This post follows a designed minibinder against ferroxidase from core chlorophytes.

Target, ferroxidase: MPALRAPHHLKFKRGFSEDLRVVSSSLTENDYHHVADATMEVMAEKLEAYVEESDVDGGDVEYSQGVLTVKLGPKGTFVVNKQTPNRQIWLSSPVSGPFRFDYEGGRWRYSRDHRDLLLLLQEEIGGLVGRPLQLE
Starting binder: MLTIRETLREIFRIVSRRFGPLGEKIERRFQFLLSFKNDEEIAAMFEFFKEEVYELLEENGADPKVVEEIEEALERIQEAVERYREEERRRQ

Predicted complex (target, then binder):
């Protein structure tokens, strides 16, 4: 049985230090839902069309109760979900693993390197499918 | 072999009445993970779940024996996730 105790060796908590950043937790819950729902709905709509137009084998897009699942058959499954207590959107990517995104200046950004959620999905899903994807 | 959800339910039963206040915090994380509708979603969220459980153990200065028990539980869930993902690859 492989040991899975490596997390105690991780040097950071959820995201990096907030000493020098504006904390997205300043959003009210209503403001969070407003901006997060808008983002999730646009992603769901465009990804559903993209997967259908690309005729992805095993492709399926589902959005319900704040969870967006993008199945690309043997290429893997992306799951994006709202995390209201943290005012975040979380991504599980079969390509690059887990991300927690904060809302900064009208975009959802990864705290470590400020990568944008929509651009990340465009790059990874477009790369797996082999057809340009536009989410913004 | 148990599914991810069956594994979670079994471990939840073991944890839910142990470890005092720390156990209650961990229990809420199990409930959160079990709230997802299928094994695909649970598998996707498992790494986030693990990170949060380790943070709780560290923040609460958990007794080494409690840590060991929780780590064993996490290993069983990890195995179920890996089996699920292997089975999904074979279906593709």

All the structures here, and every verdict on binding, are computed predictions; nothing was measured in a laboratory.

### Round 1: Phe32Trp

Phe32 sits on the binder's helix 2, and this round replaces it with Trp. The new version is a better predicted binder and becomes the parent. In the starting design, Phe32 packs against the target's Gln83. Trp32 keeps that contact and also reaches the target's Trp90. The binder shifts slightly in its modelled position, and two neighbors gain contacts: Phe36 with Asn81 and Phe48 with Ser92. A likely reason for the gain is that the larger aromatic ring covers more of the target's surface.

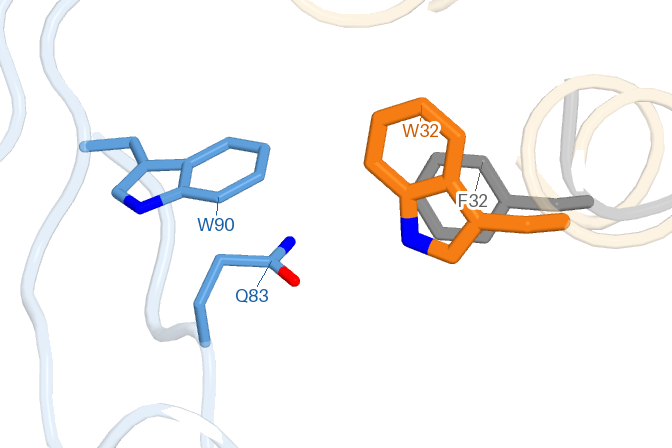
Close-up of Phe32Trp, with the old side chain in gray, the new one in orange and the target's Gln83 and Trp90 in blue. In every panel, a dashed line is a polar contact in that particular model; only those that persist from model to model count as bonds in the text.

### Round 2: Arg28Phe/Glu41Asp/Glu52Ile/Tyr54Arg

Four replacements arrive together, one on helix 2 and three on helix 3. The result is much less likely to bind, by the model, and the parent stays. In the parent, Glu52 forms a salt bridge with the target's Arg100, Glu41 packs against Val67 and Tyr54 against Leu10, while Arg28 has no steady contact. With all four changed, the model finds no binding arrangement it trusts. Ile52 is uncharged and cannot pair with Arg100, which may contribute, but the round cannot separate the four effects.

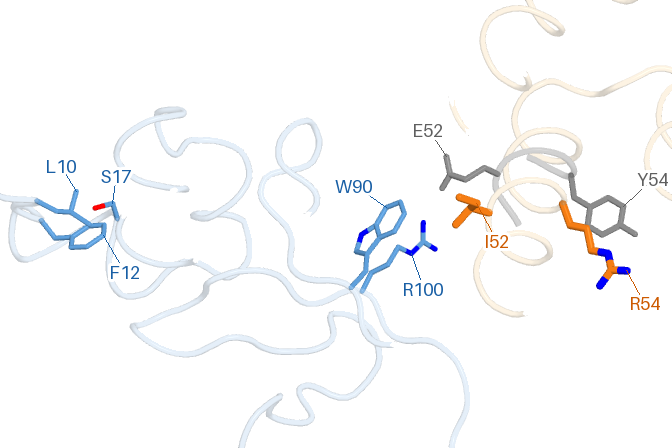
Close-up of Glu52Ile and Tyr54Arg, with the target's Leu10, Phe12, Ser17, Trp90 and Arg100.

### Round 3: Val67Ala

Binder residue Val67, on helix 4, is trimmed to Ala. The replacement is predicted to be tolerated, with essentially no change, so the parent is kept. Neither Val67 nor Ala67 has a steady contact with the target, although the modelled position moves a little. A small nonpolar side chain replaces another one away from the interface, which fits the flat result.

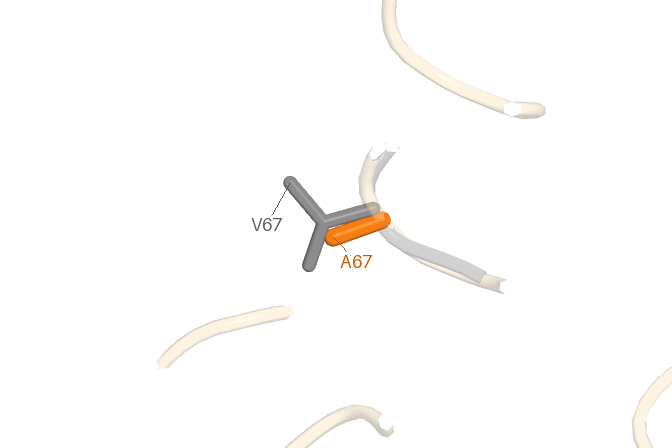
Close-up of Val67Ala, with the old binder laid onto the new pose and no target residue close enough to be drawn.

### Round 4: Glu71Val

Farther along helix 4, Glu71 becomes Val. Predicted binding stays about level, and the parent does not change. Glu71 makes no steady contact in the parent, and Val71 only grazes the target's Arg5. Exchanging a charged side chain for a nonpolar one seems to matter little here, probably because the position lies at the margin of the interface.

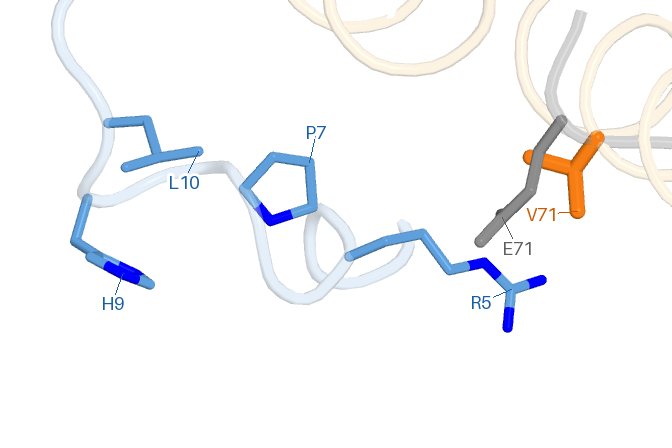
Close-up of Glu71Val, with the target's Arg5, Pro7, His9 and Leu10.

### Round 5: Lys25Arg/Ala44Leu/Phe48Met/Glu71Ala

This round alters helices 2, 3 and 4 at once. The combination is predicted to be severely damaging, and the parent stands. Phe48 packs against the target's Trp90, Leu91, Ser92, Pro98, Phe99 and Arg100; Met48 keeps only Trp90, Pro98 and Arg100. Leu44 retains the backbone hydrogen bond to Ser92 and the packing on Val79, and adds Thr77. New hydrogen bonds from Arg29 and Glu52 to Asn86 do not rescue the design. Losing the aromatic ring at 48 is a plausible cause, though the other replacements could share it.

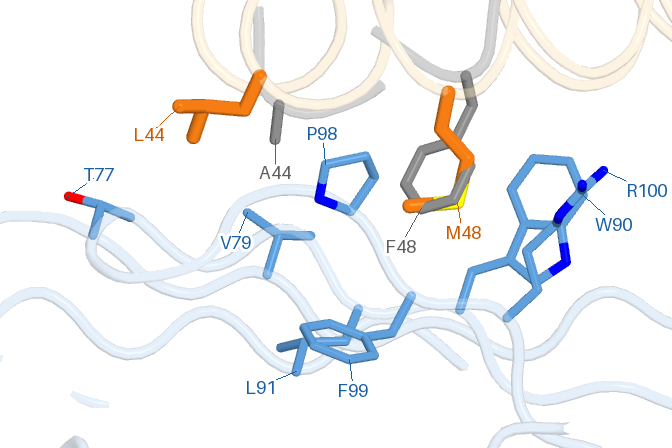
Close-up of Phe48Met and Ala44Leu, with the target's Thr77, Val79, Trp90, Leu91, Pro98, Phe99 and Arg100.

### Round 6: Arg28Gln/Phe36Glu/Glu52Gly/Glu71Leu

Here the replacements run from helix 2 through the following loop to helices 3 and 4. The modelled interaction becomes far weaker, so the parent remains. Phe36, in the loop, packs against the target's Val67 and Asn81, and Glu52 pairs with Arg100. The variant yields no reliable binding arrangement. Glu36 puts a charge where a nonpolar ring met Val67, and Gly52 has no side chain to pair with Arg100. Either loss could hurt, but they were not tested apart.

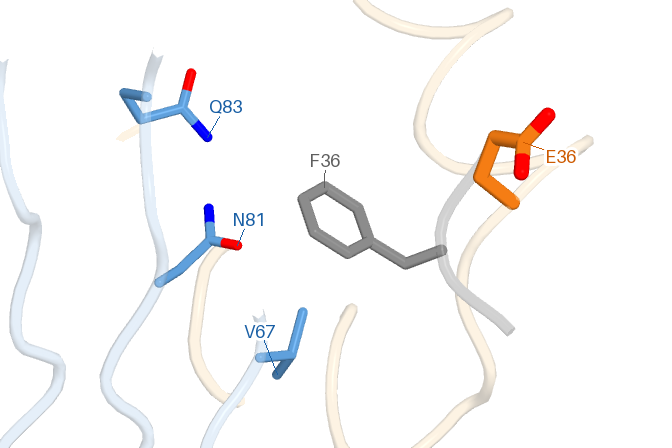
Close-up of Phe36Glu, with the variant laid onto the earlier design's pose and the target's Val67, Asn81 and Gln83.

### Round 7: Glu55Asp

Glu55, on helix 3, is shortened to Asp. The variant is about as likely to bind as the parent, by the model, and is not carried forward. Glu55 makes only a glancing contact with the target's Lys13, and Asp55 an equally slight one with Phe16. The charge is unchanged and little contact was at stake, which probably explains the near-identical prediction.

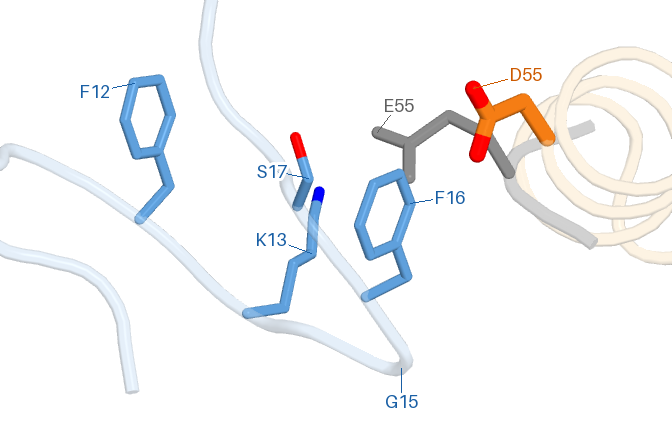
Close-up of Glu55Asp, with the target's Phe12, Lys13, Gly15, Phe16 and Ser17.

### Round 8: Phe48Asp/Glu51Lys/Pro64Met/Gln92Ser

Two of these replacements fall on helix 3, one at the start of helix 4 and one near the binder's end. Together they make a much poorer predicted binder, leaving the parent in place. The parent's Phe48 lies against Trp90, Leu91, Pro98 and Phe99 of the target, while Glu51 forms a salt bridge with Arg100. Asp48 swaps an aromatic ring for a charge, and Lys51 would repel Arg100 rather than attract it. Both are plausible contributors to the failure to find a dependable arrangement, but neither is isolated.

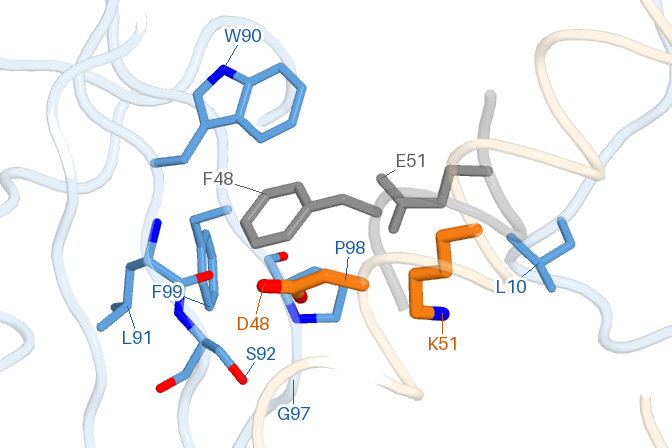
Close-up of Phe48Asp and Glu51Lys, with the target's Leu10, Trp90, Leu91, Ser92, Gly97, Pro98 and Phe99.

### Round 9: Glu41Phe/Met45Asn/Glu55Phe/Gln92Leu

Three helix 3 positions change along with Gln92. The set is predicted to be highly damaging, and the parent holds. Met45 packs against the target's Val79 and Asn81, Glu41 against Val67 and Gln92 against Pro74; Glu55 barely meets Lys13. None of this survives in an arrangement the model trusts. Polar Asn45 is a poorer match for Val79 than Met, one possible factor among four.

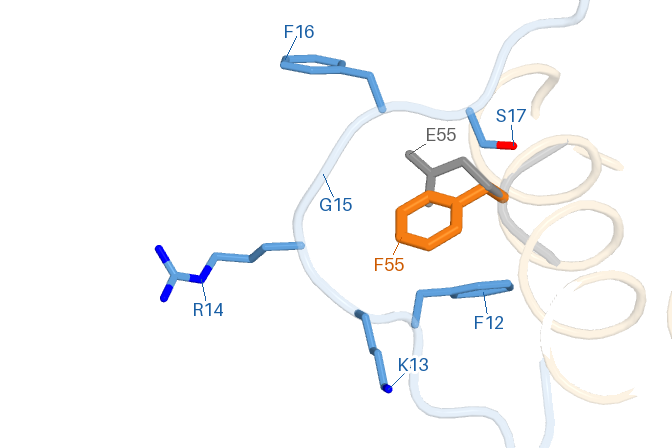
Close-up of Glu55Phe, with the variant laid onto the earlier design's pose and the target's Phe12, Lys13, Arg14, Gly15, Phe16 and Ser17.

### Round 10: Glu71Ile

Position 71 on helix 4 is changed again, this time to Ile. The prediction hardly moves, and the parent is retained. Neither Glu71 nor Ile71 holds a steady contact with the target, despite a small shift in the modelled position. As with Val71, a nonpolar side chain here appears to have little to act on.

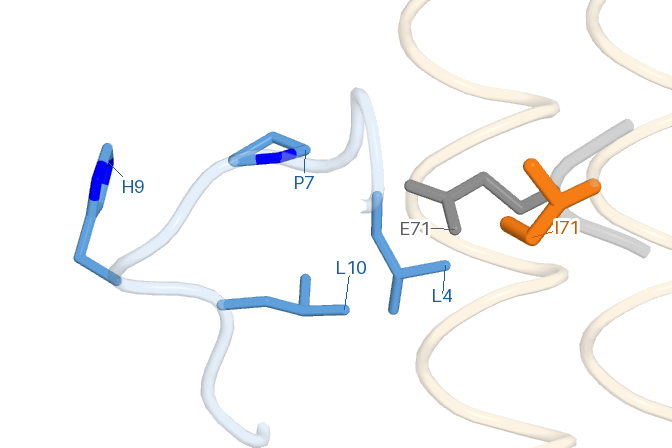
Close-up of Glu71Ile, with the target's Leu4, Pro7, His9 and Leu10.

### Round 11: Glu41Gly

Glu41, near the start of helix 3, is tested alone as Gly. The design is now less likely to bind, by the model, so the parent is unchanged. Glu41 packs against the target's Val67, and Gly41, with no side chain, loses that contact. The missing contact is the simplest explanation. Gly also tends to loosen helices, which may add to the cost.

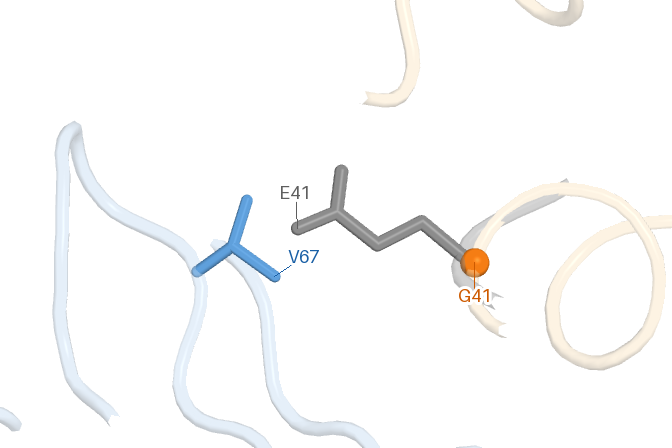
Close-up of Glu41Gly, with the target's Val67.

### Round 12: Ala44Asp/Glu47Ser/Glu52Asp/Gln92Arg

Three replacements on helix 3 join one near the end of the chain. The modelled interaction weakens drastically, and the parent stays. Ala44 packs against the target's Val79 while its backbone bonds to Ser92; Glu47 touches Pro98, Glu52 pairs with Arg100 and Gln92 meets Pro74. The variant has no well-defined bound position. Asp44 would bring a charge to nonpolar Val79, a reasonable suspect, though the blame cannot be assigned.

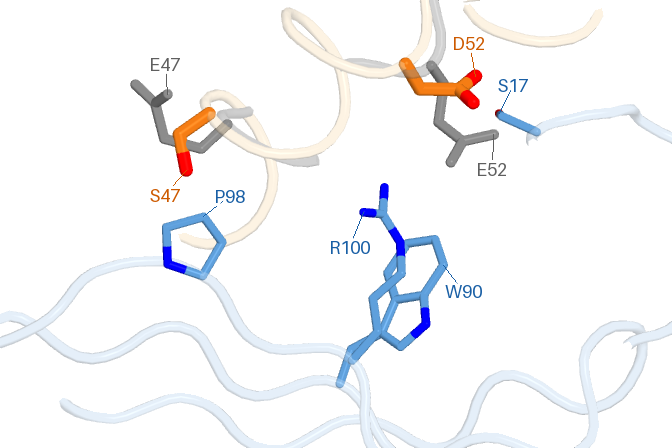
Close-up of Glu52Asp and Glu47Ser, with the variant laid onto the earlier design's pose and the target's Ser17, Trp90, Pro98 and Arg100.

### Round 13: Tyr54Ile

Tyr54, farther along helix 3, becomes Ile. This is predicted to be tolerated, neither helping nor hurting noticeably, and the parent carries on. Tyr54 packs against the target's Leu10, whereas Ile54 has no steady contact. The lost contact does not show up in the outcome, which suggests that it contributes little to predicted binding.

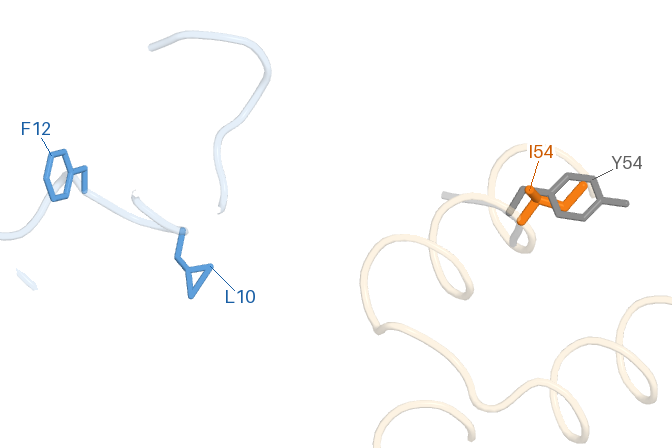
Close-up of Tyr54Ile, with the target's Leu10 and Phe12.

### Round 14: Glu58Lys

Near the end of helix 3, Glu58 is replaced by Lys, reversing its charge. The two versions are predicted to bind about equally well, so the parent remains. Glu58 only brushes the target's Met1, and Lys58 makes no steady contact. With so little touching the target, even a reversed charge seems to have little effect.

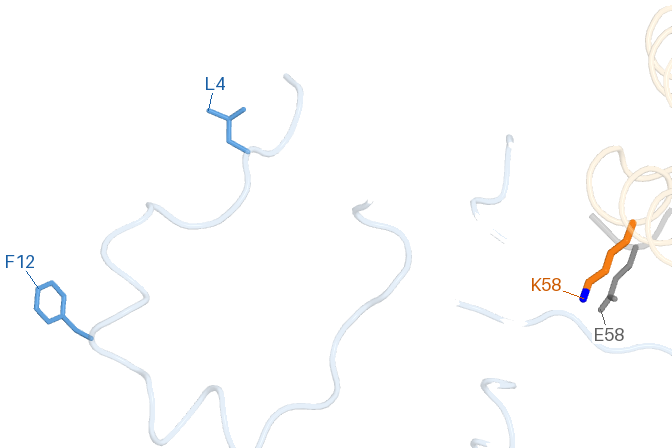
Close-up of Glu58Lys, with the target's Leu4 and Phe12.

### Round 15: Glu40Val/Glu41Gln/Lys50Val/Glu59Arg

All four replacements lie on helix 3. Together they are predicted to be advantageous, and all four are carried forward in a new parent alongside Trp32. Val40 gives up a salt bridge with the target's Lys71 and contact with Thr77, but still packs on Lys71. Gln41 keeps its contact with Val67. Val50 gains packing on Phe12, and Leu74 now reaches Leu10. Arg59, like Glu59, has no steady contact. Nonpolar Val50 against aromatic Phe12 is a plausible source of the gain, but the round does not isolate it.

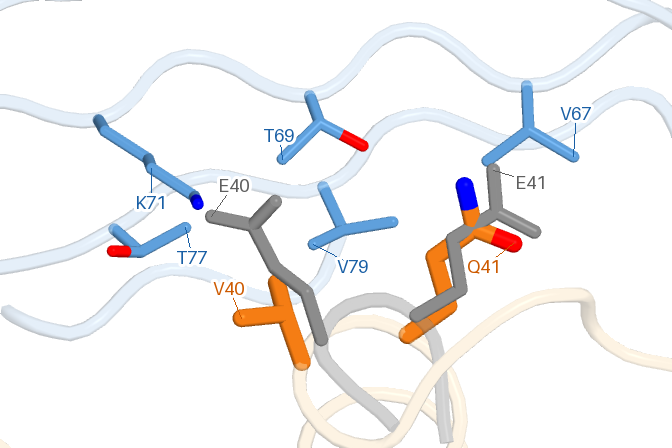
Close-up of Glu40Val and Glu41Gln, with the target's Val67, Thr69, Lys71, Thr77 and Val79.

### Round 16: Gln41Leu/Val50Phe/Ala62Lys/Gln78Trp

The new parent is altered on helix 3, in the next loop and on helix 4. The variant is a far poorer predicted binder, and the parent is kept. Phe50 trades Phe12 for the target's Pro7 and Leu10, and Trp78 trades His9 for Ala6, Pro7 and Leu10. Meanwhile, Leu41 barely reaches Val67, Phe36 loses Val67 and Asn81, and Val40 loses Lys71. The bulkier side chains may pull the binder away from these contacts, though no single replacement can be blamed.

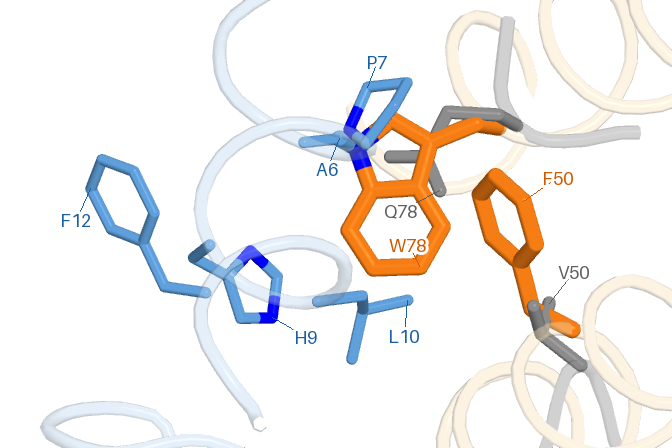
Close-up of Gln78Trp and Val50Phe, with the target's Ala6, Pro7, His9, Leu10 and Phe12.

### Round 17: Ile11Ala/Arg18Ile/Glu47Pro/Leu57Met

These replacements are spread over helix 1, a loop and helix 3. Predicted binding is practically unchanged, and the parent goes on as before. Only Glu47 touches the target, at Phe12 and Pro98; Pro47 loses both contacts, and Val40 loses Lys71. The contacts do not explain why these losses cost so little.

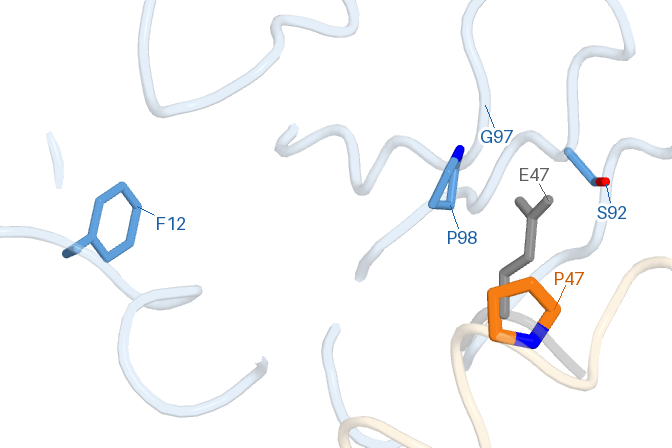
Close-up of Glu47Pro, with the target's Phe12, Ser92, Gly97 and Pro98.

### Round 18: Glu71Met

Position 71 is revisited in the new parent, now with Met. The modelled interaction gets weaker, and the replacement is not kept. Glu71 barely meets the target's Pro7, and Met71 has no steady contact. Leu74 also loses Leu10, while Arg89 gains Pro74 and Gly76. The loss of nonpolar packing at Leu10 may matter more than the new contacts, but this is uncertain.

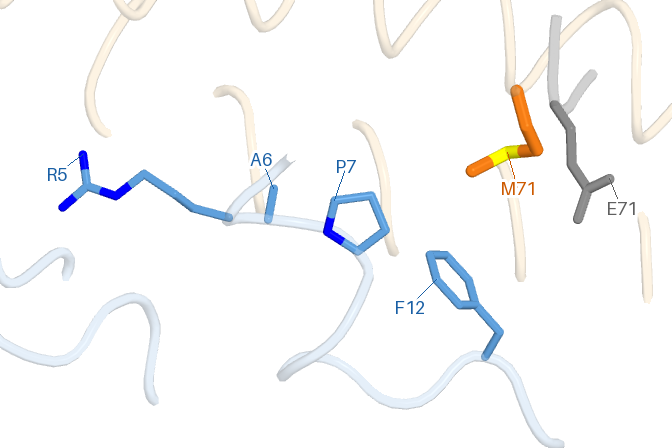
Close-up of Glu71Met, with the target's Arg5, Ala6, Pro7 and Phe12.

### The final design

The parent from round 15 is the overall best, and a far better predicted binder than the starting design. It carries Phe32Trp, Glu40Val, Glu41Gln, Lys50Val and Glu59Arg.

Final binder: MLTIRETLREIFRIVSRRFGPLGEKIERRFQWLLSFKNDVQIAAMFEFFVEEVYELLERNGADPKVVEEIEEALERIQEAVERYREEERRRQ

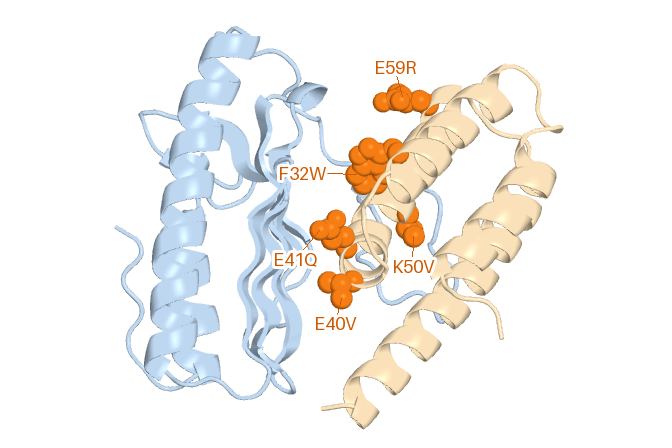
The whole final complex, with the target in pale blue, the binder in pale orange and the side chains that differ from the start as orange spheres.

### What this target wants from a binder

The predictions favor a broad aromatic at position 32, where Trp spans the target's Gln83 and Trp90; this is the clearest single gain. They also favor keeping Phe48 over the patch formed by Trp90, Leu91, Pro98 and Phe99, since both designs that replaced it fared far worse, albeit with other changes present. Phe36 and Met45 supply nonpolar contact near Val67, Val79 and Asn81, and small Ala44 fits beside Val79. Polar or charged replacements at these three positions appeared only in failed combinations, so caution is sensible but the individual costs are unknown.

Acidic side chains at 51 and 52 suit the target's Arg100, and the final model also pairs Glu52 with Arg21. Position 41 needs a side chain that reaches Val67: Gly alone is predicted to be damaging, while Gln works within the favorable set. Val at 40 and 50 belongs to that same set, so its separate value is unproven.

Positions 55, 58 and 67 look forgiving in the single replacements tried, as does 54 when changed to Ile. Position 71 accepts Val or Ile in the earlier parent, but Met is unfavorable in the later one. Above all, the predictions advise against placing charge on the nonpolar patches, removing the acids that face Arg100, or adding bulk that disturbs contacts already in place.